Q: Which surface of the target does this nanobody cover? The target is a nuclear transport factor 2 family protein from Arthrobacter.

Target sequence: MIVRPSPAVVVSAYWAARERGDETAARELLAEDLEWTVVGRHAAVVGTYRGPDQFFNQLVAGNAAVFQPGTAQSRILGIFEDAQQNTVVTHTRKTARTRTGLHFDNEIVTIMTIAHGRIRICREFMDLAEVNRTFGANPPLDPTATGSPAAPVPERKTT

Starting nanobody: QVQLQESGGGLVQAGGSLRLSCAAAGRTDRIFKVGWFRQAPGKEREFVGTMYVVDGRTYYADSVKGRFIISRDNAKNTVYLQMNSLKPEDTAVYYCAAQVYYTSNPEDYDYWGQGTQVTVSS

Folding the sequences together gives this model.
């Protein structure tokens, strides 16, 4: 069809692959040098996941450990593109039932940079109070912290 | 935007084969997926199969799985529907359609071709 799909088409293909459970297809749409950051502080899931393996084996698998299988759903509320800057913003609503019987419900914004037909950078913004309510206790606030953690807290599951 | 034109329809005997073409023009860089649909007289339009443009993955309705194959030629901006082991119940007007924006609704196609008649005689 087209030699060079627009950034929004790449992101659309990624979300479609995730929705149908096709991890192989989803992995092919992530750059090998992917940088996926869950932005924030004081929650088990925040930090930067580098490369598709770390992203799937830590962040995605961490979510699967919290949620009852088959209950996680992501609904696309909007996809917005700046093709000149190879940037796509997605607005989604994610719902799931946790294995402890709680209802997870979060509106999430991602800002994605596309390079060479693949997602290279993603910054993910969500309600971390909802994460902490459904995933477990918050760690104490660290008054010396000056920015977002670069990696997940080692003693907690990711989102 | 995107223009679609089907071709390759015609009359064929049961058990035969036919290949339809869907030529795309315009902003083809915005096409996320291409779908094939069909409509027999007096019936609702039904899904036949789809191809995701980025990776070429295909999915089919149960009624045609194993008999119909979607393929493409990127140099010609064309998607094909190879129809094998045709039956009289495959008789319909066949449409291609393109979606330029992902949604969770599989029937949200933005651009449609004019259709091509396929008639399968017994």
């Amino acid at each position: 069809m087209i030699v060079r799909p627009s950034p929004a088409v790449v992101v659309s293909a990624y979300w479609a692959a995730r929705e149908r459970g096709d991890e192989t297809a989803a992995r092919e749409l992530l750059a090998e040098d992917l940088e996926w950051t869950v932005v924030g502080r004081h929650a088990a899931v925040v930090g930067t996941y580098r490369g598709p393996d770390q992203f799937f084996n830590q962040l995605v698998a961490g979510n699967a450990a919290v949620f009852q299988p088959g209950t996680a759903q992501s609904r696309i509320l909007g996809i917005f593109e700046d093709a000149q800057q190879n940037t796509v913003v997605t607005h989604t609503r994610k719902t799931a039932r946790t294995r402890t019987g709680l209802h997870f419900d979060n509106e999430i914004v991602t800002i994605m940079t596309i390079a060479h037909g693949r997602i290279r950078i993603c910054r993910e913004f969500m309600d971390l109070a909802e994460v902490n309510r459904t995933f477990g206790a918050n760690p104490p606030l660290d008054p010396t912290a000056t920015g977002s953690p670069a990696a997940p807290v080692p003693e907690r599951k990711t989102t | 935007q995107v223009q679609l034109q089907e071709s390759g329809g015609g009359l064929v005997q049961a058990g035969g084969s036919l290949r339809l073409s869907c030529a795309a023009a315009g902003r083809t860089d915005r096409i996320f997926k291409v779908g094939w649909f069909r409509q027999a007289p007096g019936k609702e339009r039904e899904f036949v199969g789809t191809m995701y443009v980025v990776d070429g993955r295909t999915y089919y309705a149960d009624s045609v799985k194993g008999r119909f194959i979607i393929s493409r030629d990127n140099a010609k901006n064309t998607v094909y529907l190879q129809m094998n082991s045709l039956k009289p119940e495959d008789t319909a007007v066949y449409y291609c359609a393109a979606q330029v924006y992902y949604t969770s609704n599989p029937e949200d196609y933005d651009y449609w071709g004019q259709g091509t008649q396929v008639t399968v005689s017994s």

A: It covers the target's N-terminal stretch from M1, a helical face running from V9 to R20, and a neighbouring strand around I76 and I79. Numbering is sequential along each chain, without an antibody scheme. Structures and outcomes alike are computed rather than measured, so every effect on binding reflects how a prediction model scores the interface. Each step is compared with the parent sequence, meaning the best design so far.

Q: What does the swap Y52S in the binder's CDR2 do?

A: It is about level with the parent sequence by the score. The tyrosine rests on target A16, whereas serine finds no steady partner, and binder R57 and Y59 shed some contacts too. The ring seems dispensable.

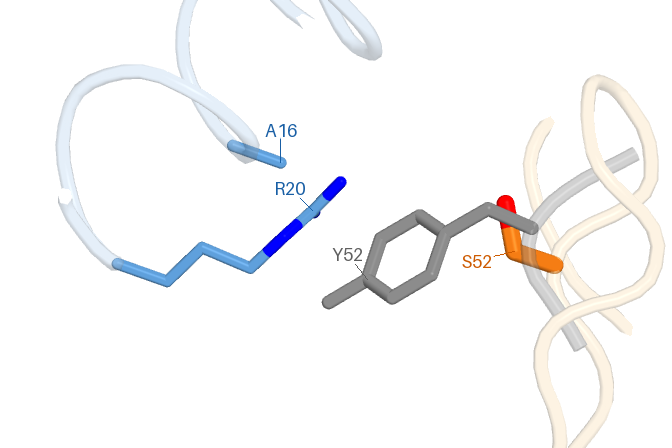
Y52S near target A16 and R20, with the old side chain gray, the new one orange and target residues blue. The close-ups each come from a single predicted structure, whose polar contacts are dashed; a bond that most other predictions lack is treated as absent in the text.

Q: And R57L, in the same loop?

A: By the score, little changes. The arginine forms salt bridges with target D22 and E28 and lies against A25, but also sits near the like charge of R20. Leucine gives all that up and only grazes R20. Lost attraction and relieved repulsion may roughly cancel.

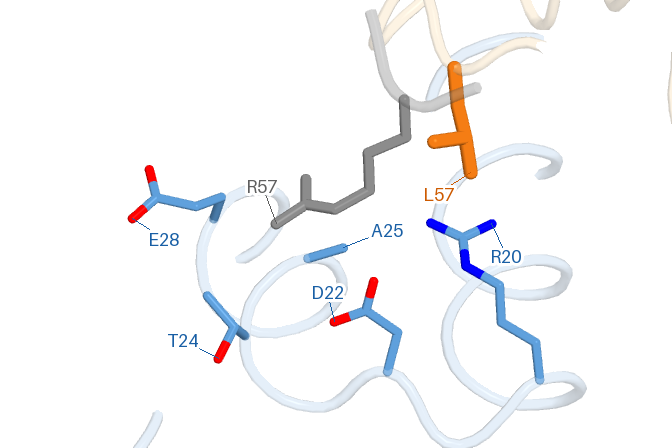
R57L with target R20, D22, A25 and E28.

Q: How about R30P in CDR1 together with Y102S in CDR3?

A: The pair is far inferior by the score, and the binder has no reliable placement. R30 only brushes target S6 and V9, but Y102 lies against S12, W15, A16 and I76 and hydrogen-bonds to E19. Removing that ring could be costly, as could constraining CDR1 with proline; this step cannot separate them.

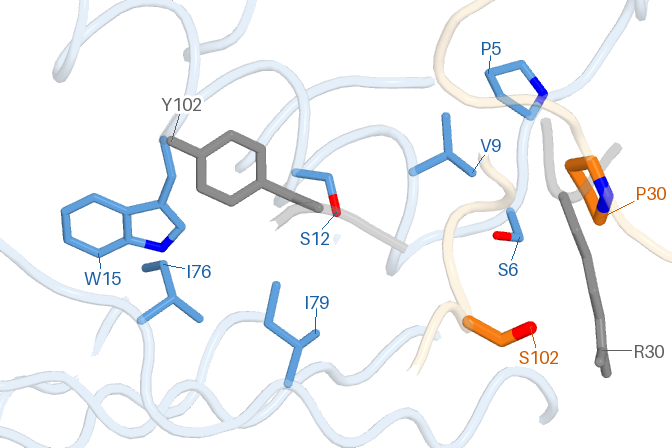
R30P and Y102S laid onto the earlier design's pose, with target S6, V9, S12, W15 and I76.

Q: What comes of D55K in CDR2?

A: It is inferior by the score. The aspartate lightly touches target R20 and A25, while the lysine variant cannot be placed with confidence. Putting a positive charge near R20 is a plausible cause.

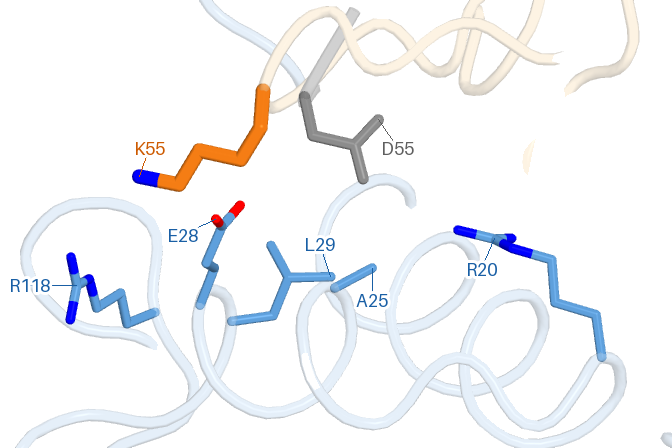
D55K with target R20, A25 and E28.

Q: What if binder position 52 gets a larger ring, with Y52W?

A: The result is comparable by the score. Tryptophan does not keep tyrosine's contact with target A16, and binder R57 loses its salt bridges. Since smaller and larger residues both pass, position 52 appears to contribute little.

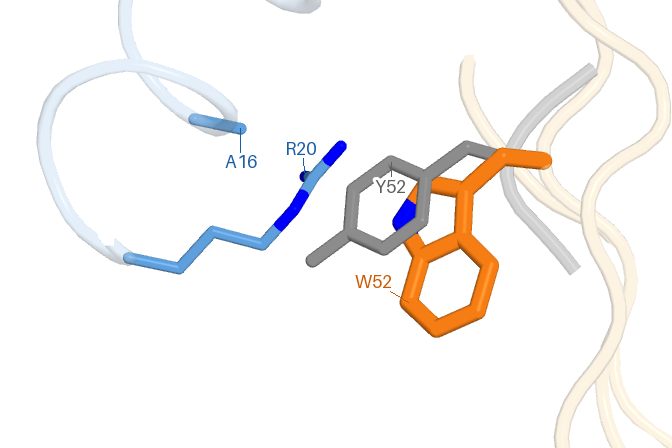
Y52W near target A16 and R20.

Q: How does Y101M in CDR3 fare?

A: It roughly ties with the parent sequence by the score. Methionine leans on target I79 just as tyrosine does, suggesting that a flexible nonpolar chain can serve this contact as well as a ring.

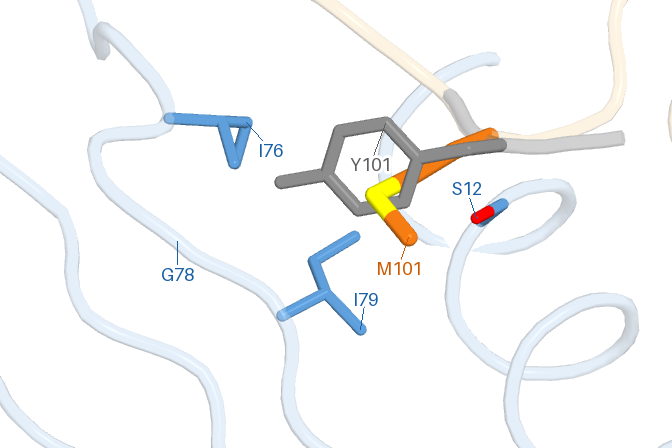
Y101M with target S12, I76 and I79.

Q: What about R57Y in CDR2?

A: This swap is superior by the score and enters the parent sequence. The salt bridges to target D22 and E28 go, as does binder Y59's hydrogen bond to R20, but the new tyrosine settles against R20. An aromatic face suits arginine's flat, charged end. Leucine also removes the repulsion yet brings no gain, so the added packing probably matters.

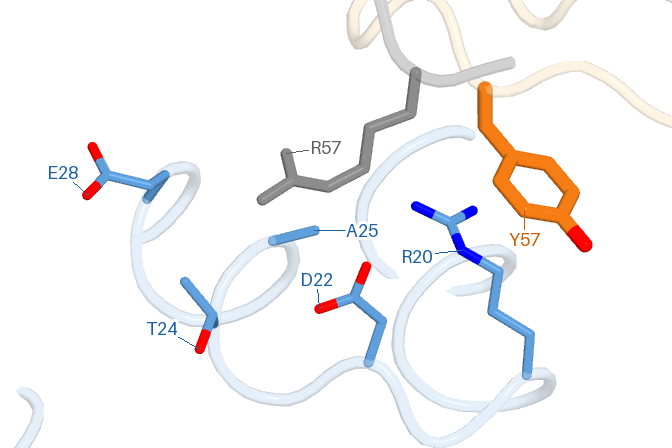
R57Y with target R20, D22, A25 and E28.

Q: What happens with V54F in CDR2 plus N105S in CDR3?

A: By the score the combination is far inferior, and its binding position is uncertain. V54 nestles against target P5 and A13, while N105 has no lasting contact. Phenylalanine may be too bulky for the valine's space, though N105S could also contribute.

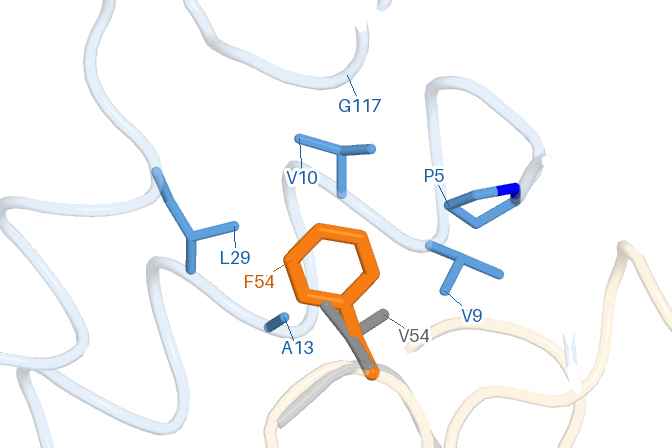
V54F with target P5, V9, A13 and L29.

Q: And Y57P in the binder's CDR2?

A: Proline is inferior by the score. It still touches target R20, so contact alone is not enough. It lacks tyrosine's aromatic face and restricts the backbone, and either could explain the drop.

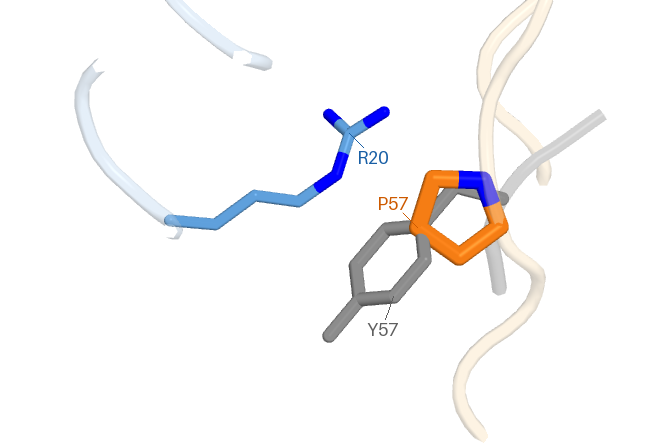
Y57P beside target R20.

Q: What does Y57F do at that position?

A: It is on a par with tyrosine by the score. Phenylalanine lies against target R20 too, which suggests that the ring matters and the hydroxyl is optional. The parent sequence keeps Y57.

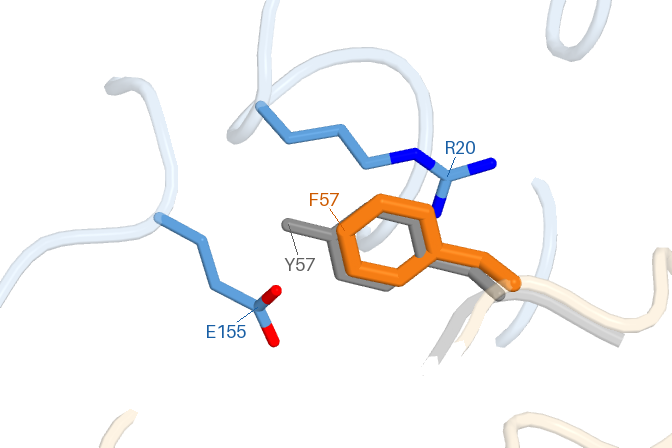
Y57F with target R20 and E155.

Q: How does S104T in CDR3 compare?

A: The two are about even by the score. Serine skims target R75 and I76; threonine skims E19, S74 and I76. An extra methyl group seems to matter little at this edge of the interface.

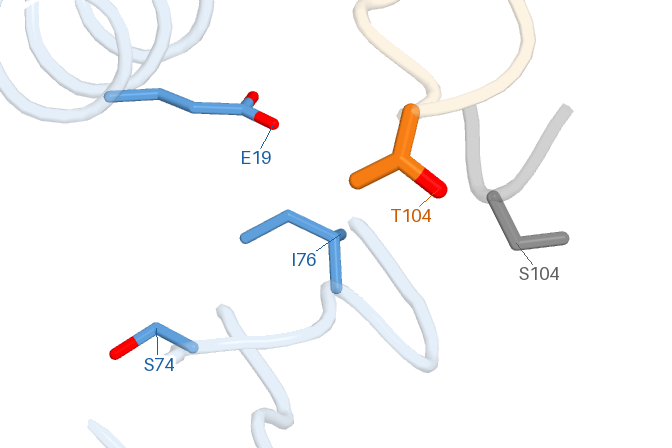
S104T, with the old binder laid onto the new pose, near target E19, S74 and I76.

Q: What about D55F in CDR2?

A: It is far inferior by the score, with no dependable model of the complex. In the current parent sequence, D55 forms a salt bridge with target R20, which phenylalanine cannot make. Together with the lysine result, this points to a preference for a small acidic residue here.

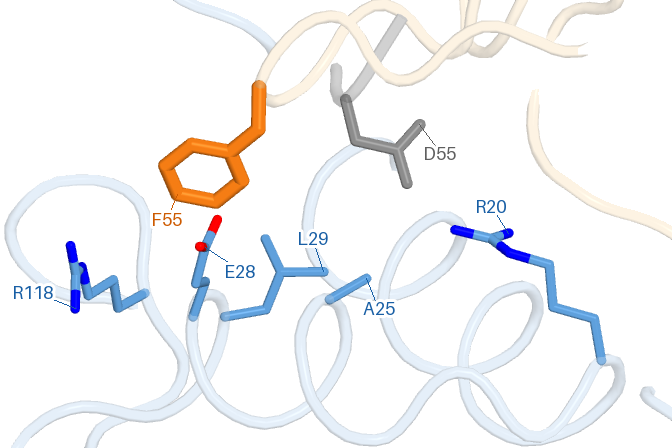
D55F with target R20, A25 and L29.

Q: And an acidic residue at binder position 57, with Y57E?

A: By the score, glutamate is far inferior. Tyrosine's packing on target R20 gives way to an unresolved binding position. Although glutamate could pair with arginine, it removes the ring and adds negative charge near binder D55 and perhaps target D22 and E28, which may repel it.

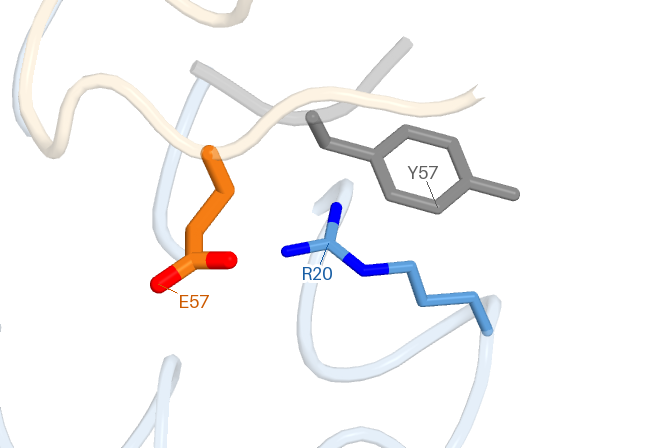
Y57E beside target R20.

Q: What is the effect of F32L in CDR1?

A: Leucine is superior by the score and is carried forward. Phenylalanine sits against target S12 and A16, whereas leucine sits against S12 and A13. These small residues leave the helix surface fairly flat, and a branched aliphatic chain may fit it more snugly than a rigid ring.

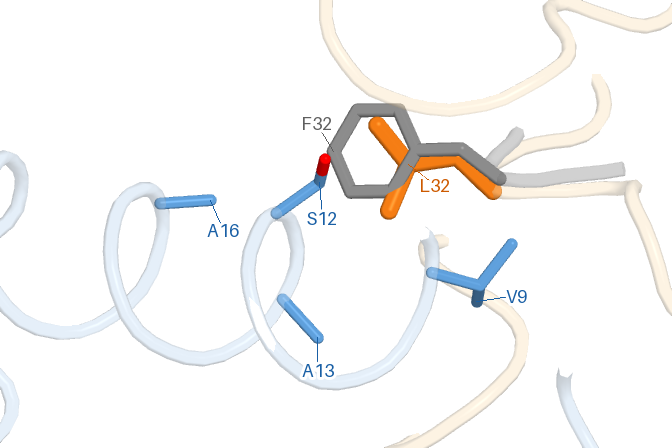
F32L with target V9, S12, A13 and A16.

Q: How about R30S in the same loop?

A: There is little difference by the score. Both residues just graze target S6 and V9, so arginine's length and charge seem unnecessary. That hints that proline or Y102S, rather than losing arginine, hurts the earlier pair.

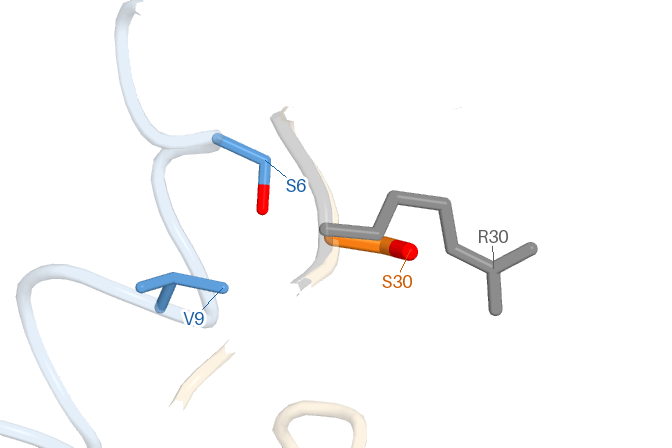
R30S near target S6 and V9.

Q: What does L32P do in CDR1?

A: It is far inferior by the score. Contact shifts from target S12 and A13 to V9 and S12, and binder Y101 loses its hold on V9, although other contacts appear. Proline may distort the loop and cover the helix less well than leucine.

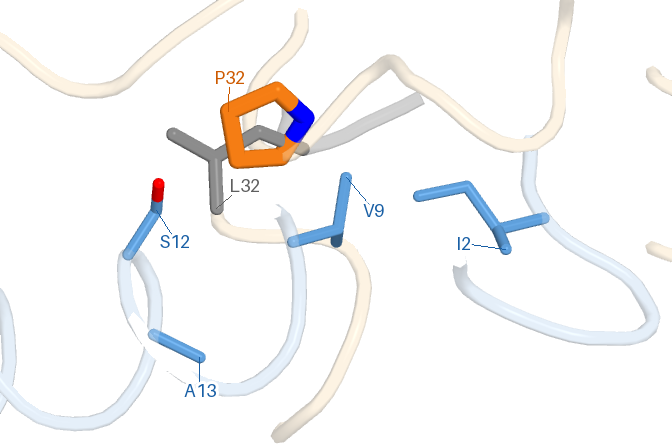
L32P with target V9, S12 and A13.

Q: And I31F, next door in the binder?

A: This variant ranks far inferior by the score. Isoleucine and phenylalanine both make only glancing contact with target V9, so the contacts do not explain it. A disturbance of CDR1's own shape is one possibility.

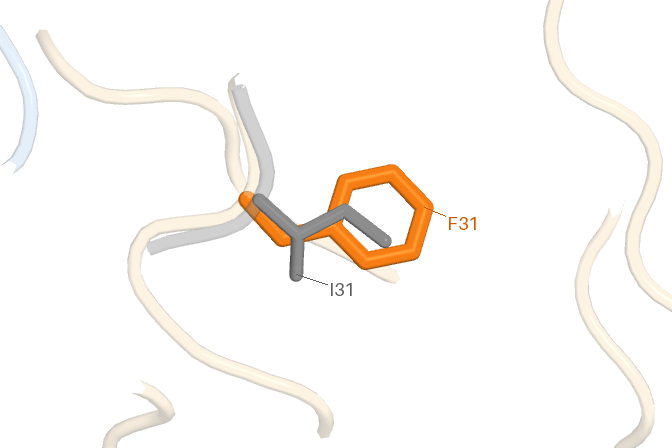
I31F, with no target residue close enough to be drawn.

Q: What comes of T28I in CDR1 with V100K in CDR3?

A: The pair is superior by the score, and both swaps are kept. Threonine hardly reaches target I2, while isoleucine rests on V3, a natural nonpolar match. Neither residue at binder position 100 has a steady target contact, but binder Y102 gains one with L77. Direct packing or a shift in CDR3 could be responsible, so neither swap gets sole credit.

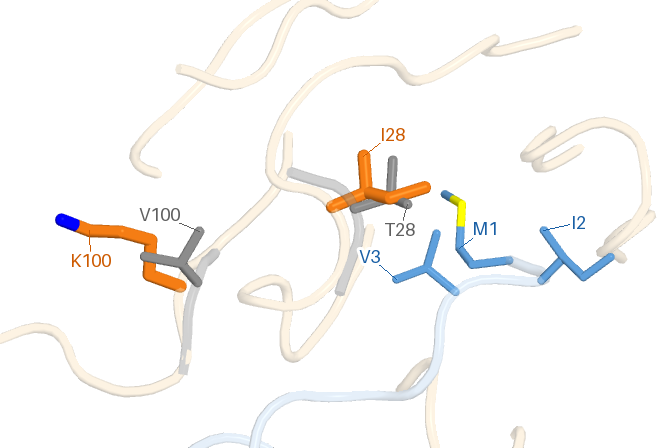
T28I and V100K, with target M1, I2 and V3.

Q: Which design is best overall?

A: The one carrying T28I, F32L, R57Y and V100K. It is far superior to the start by the score, and its interface is predicted with confidence.

Final sequence: QVQLQESGGGLVQAGGSLRLSCAAAGRIDRILKVGWFRQAPGKEREFVGTMYVVDGYTYYADSVKGRFIISRDNAKNTVYLQMNSLKPEDTAVYYCAAQKYYTSNPEDYDYWGQGTQVTVSS

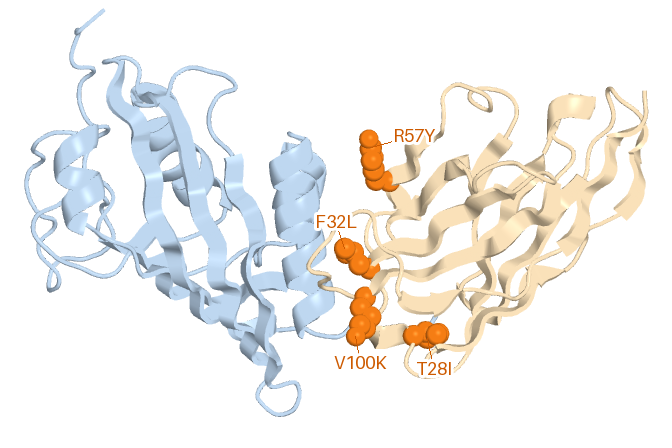
The final complex, with the target pale blue, the binder pale orange and side chains that differ from the start as orange spheres.

Q: What does this target want from a binder?

A: Around target R20, the predictions favor an acidic residue at binder position 55 and an aromatic ring, tyrosine or phenylalanine, at 57. On the helix, they favor leucine at 32 against target S12 and A13, with V54 alongside on P5 and A13.

In CDR3, binder Y101 bridges the helix and target I79, though methionine is tolerated, and Y102 lies along I76 to I79, hydrogen-bonding to the backbone of L77. At the target's N-terminus, binder A24 and N74 hold M1, I28 meets V3, and D29 hydrogen-bonds to S6. The support for I28 comes only in combination with K100.

Binder positions 30, 52 and 104 tolerate the single swaps tried. The predictions disfavor lysine or phenylalanine at 55, glutamate or proline at 57, proline at 32 and phenylalanine at 31. Extra bulk at 54 and losing the ring at 102 also look risky, though each appears only alongside another swap.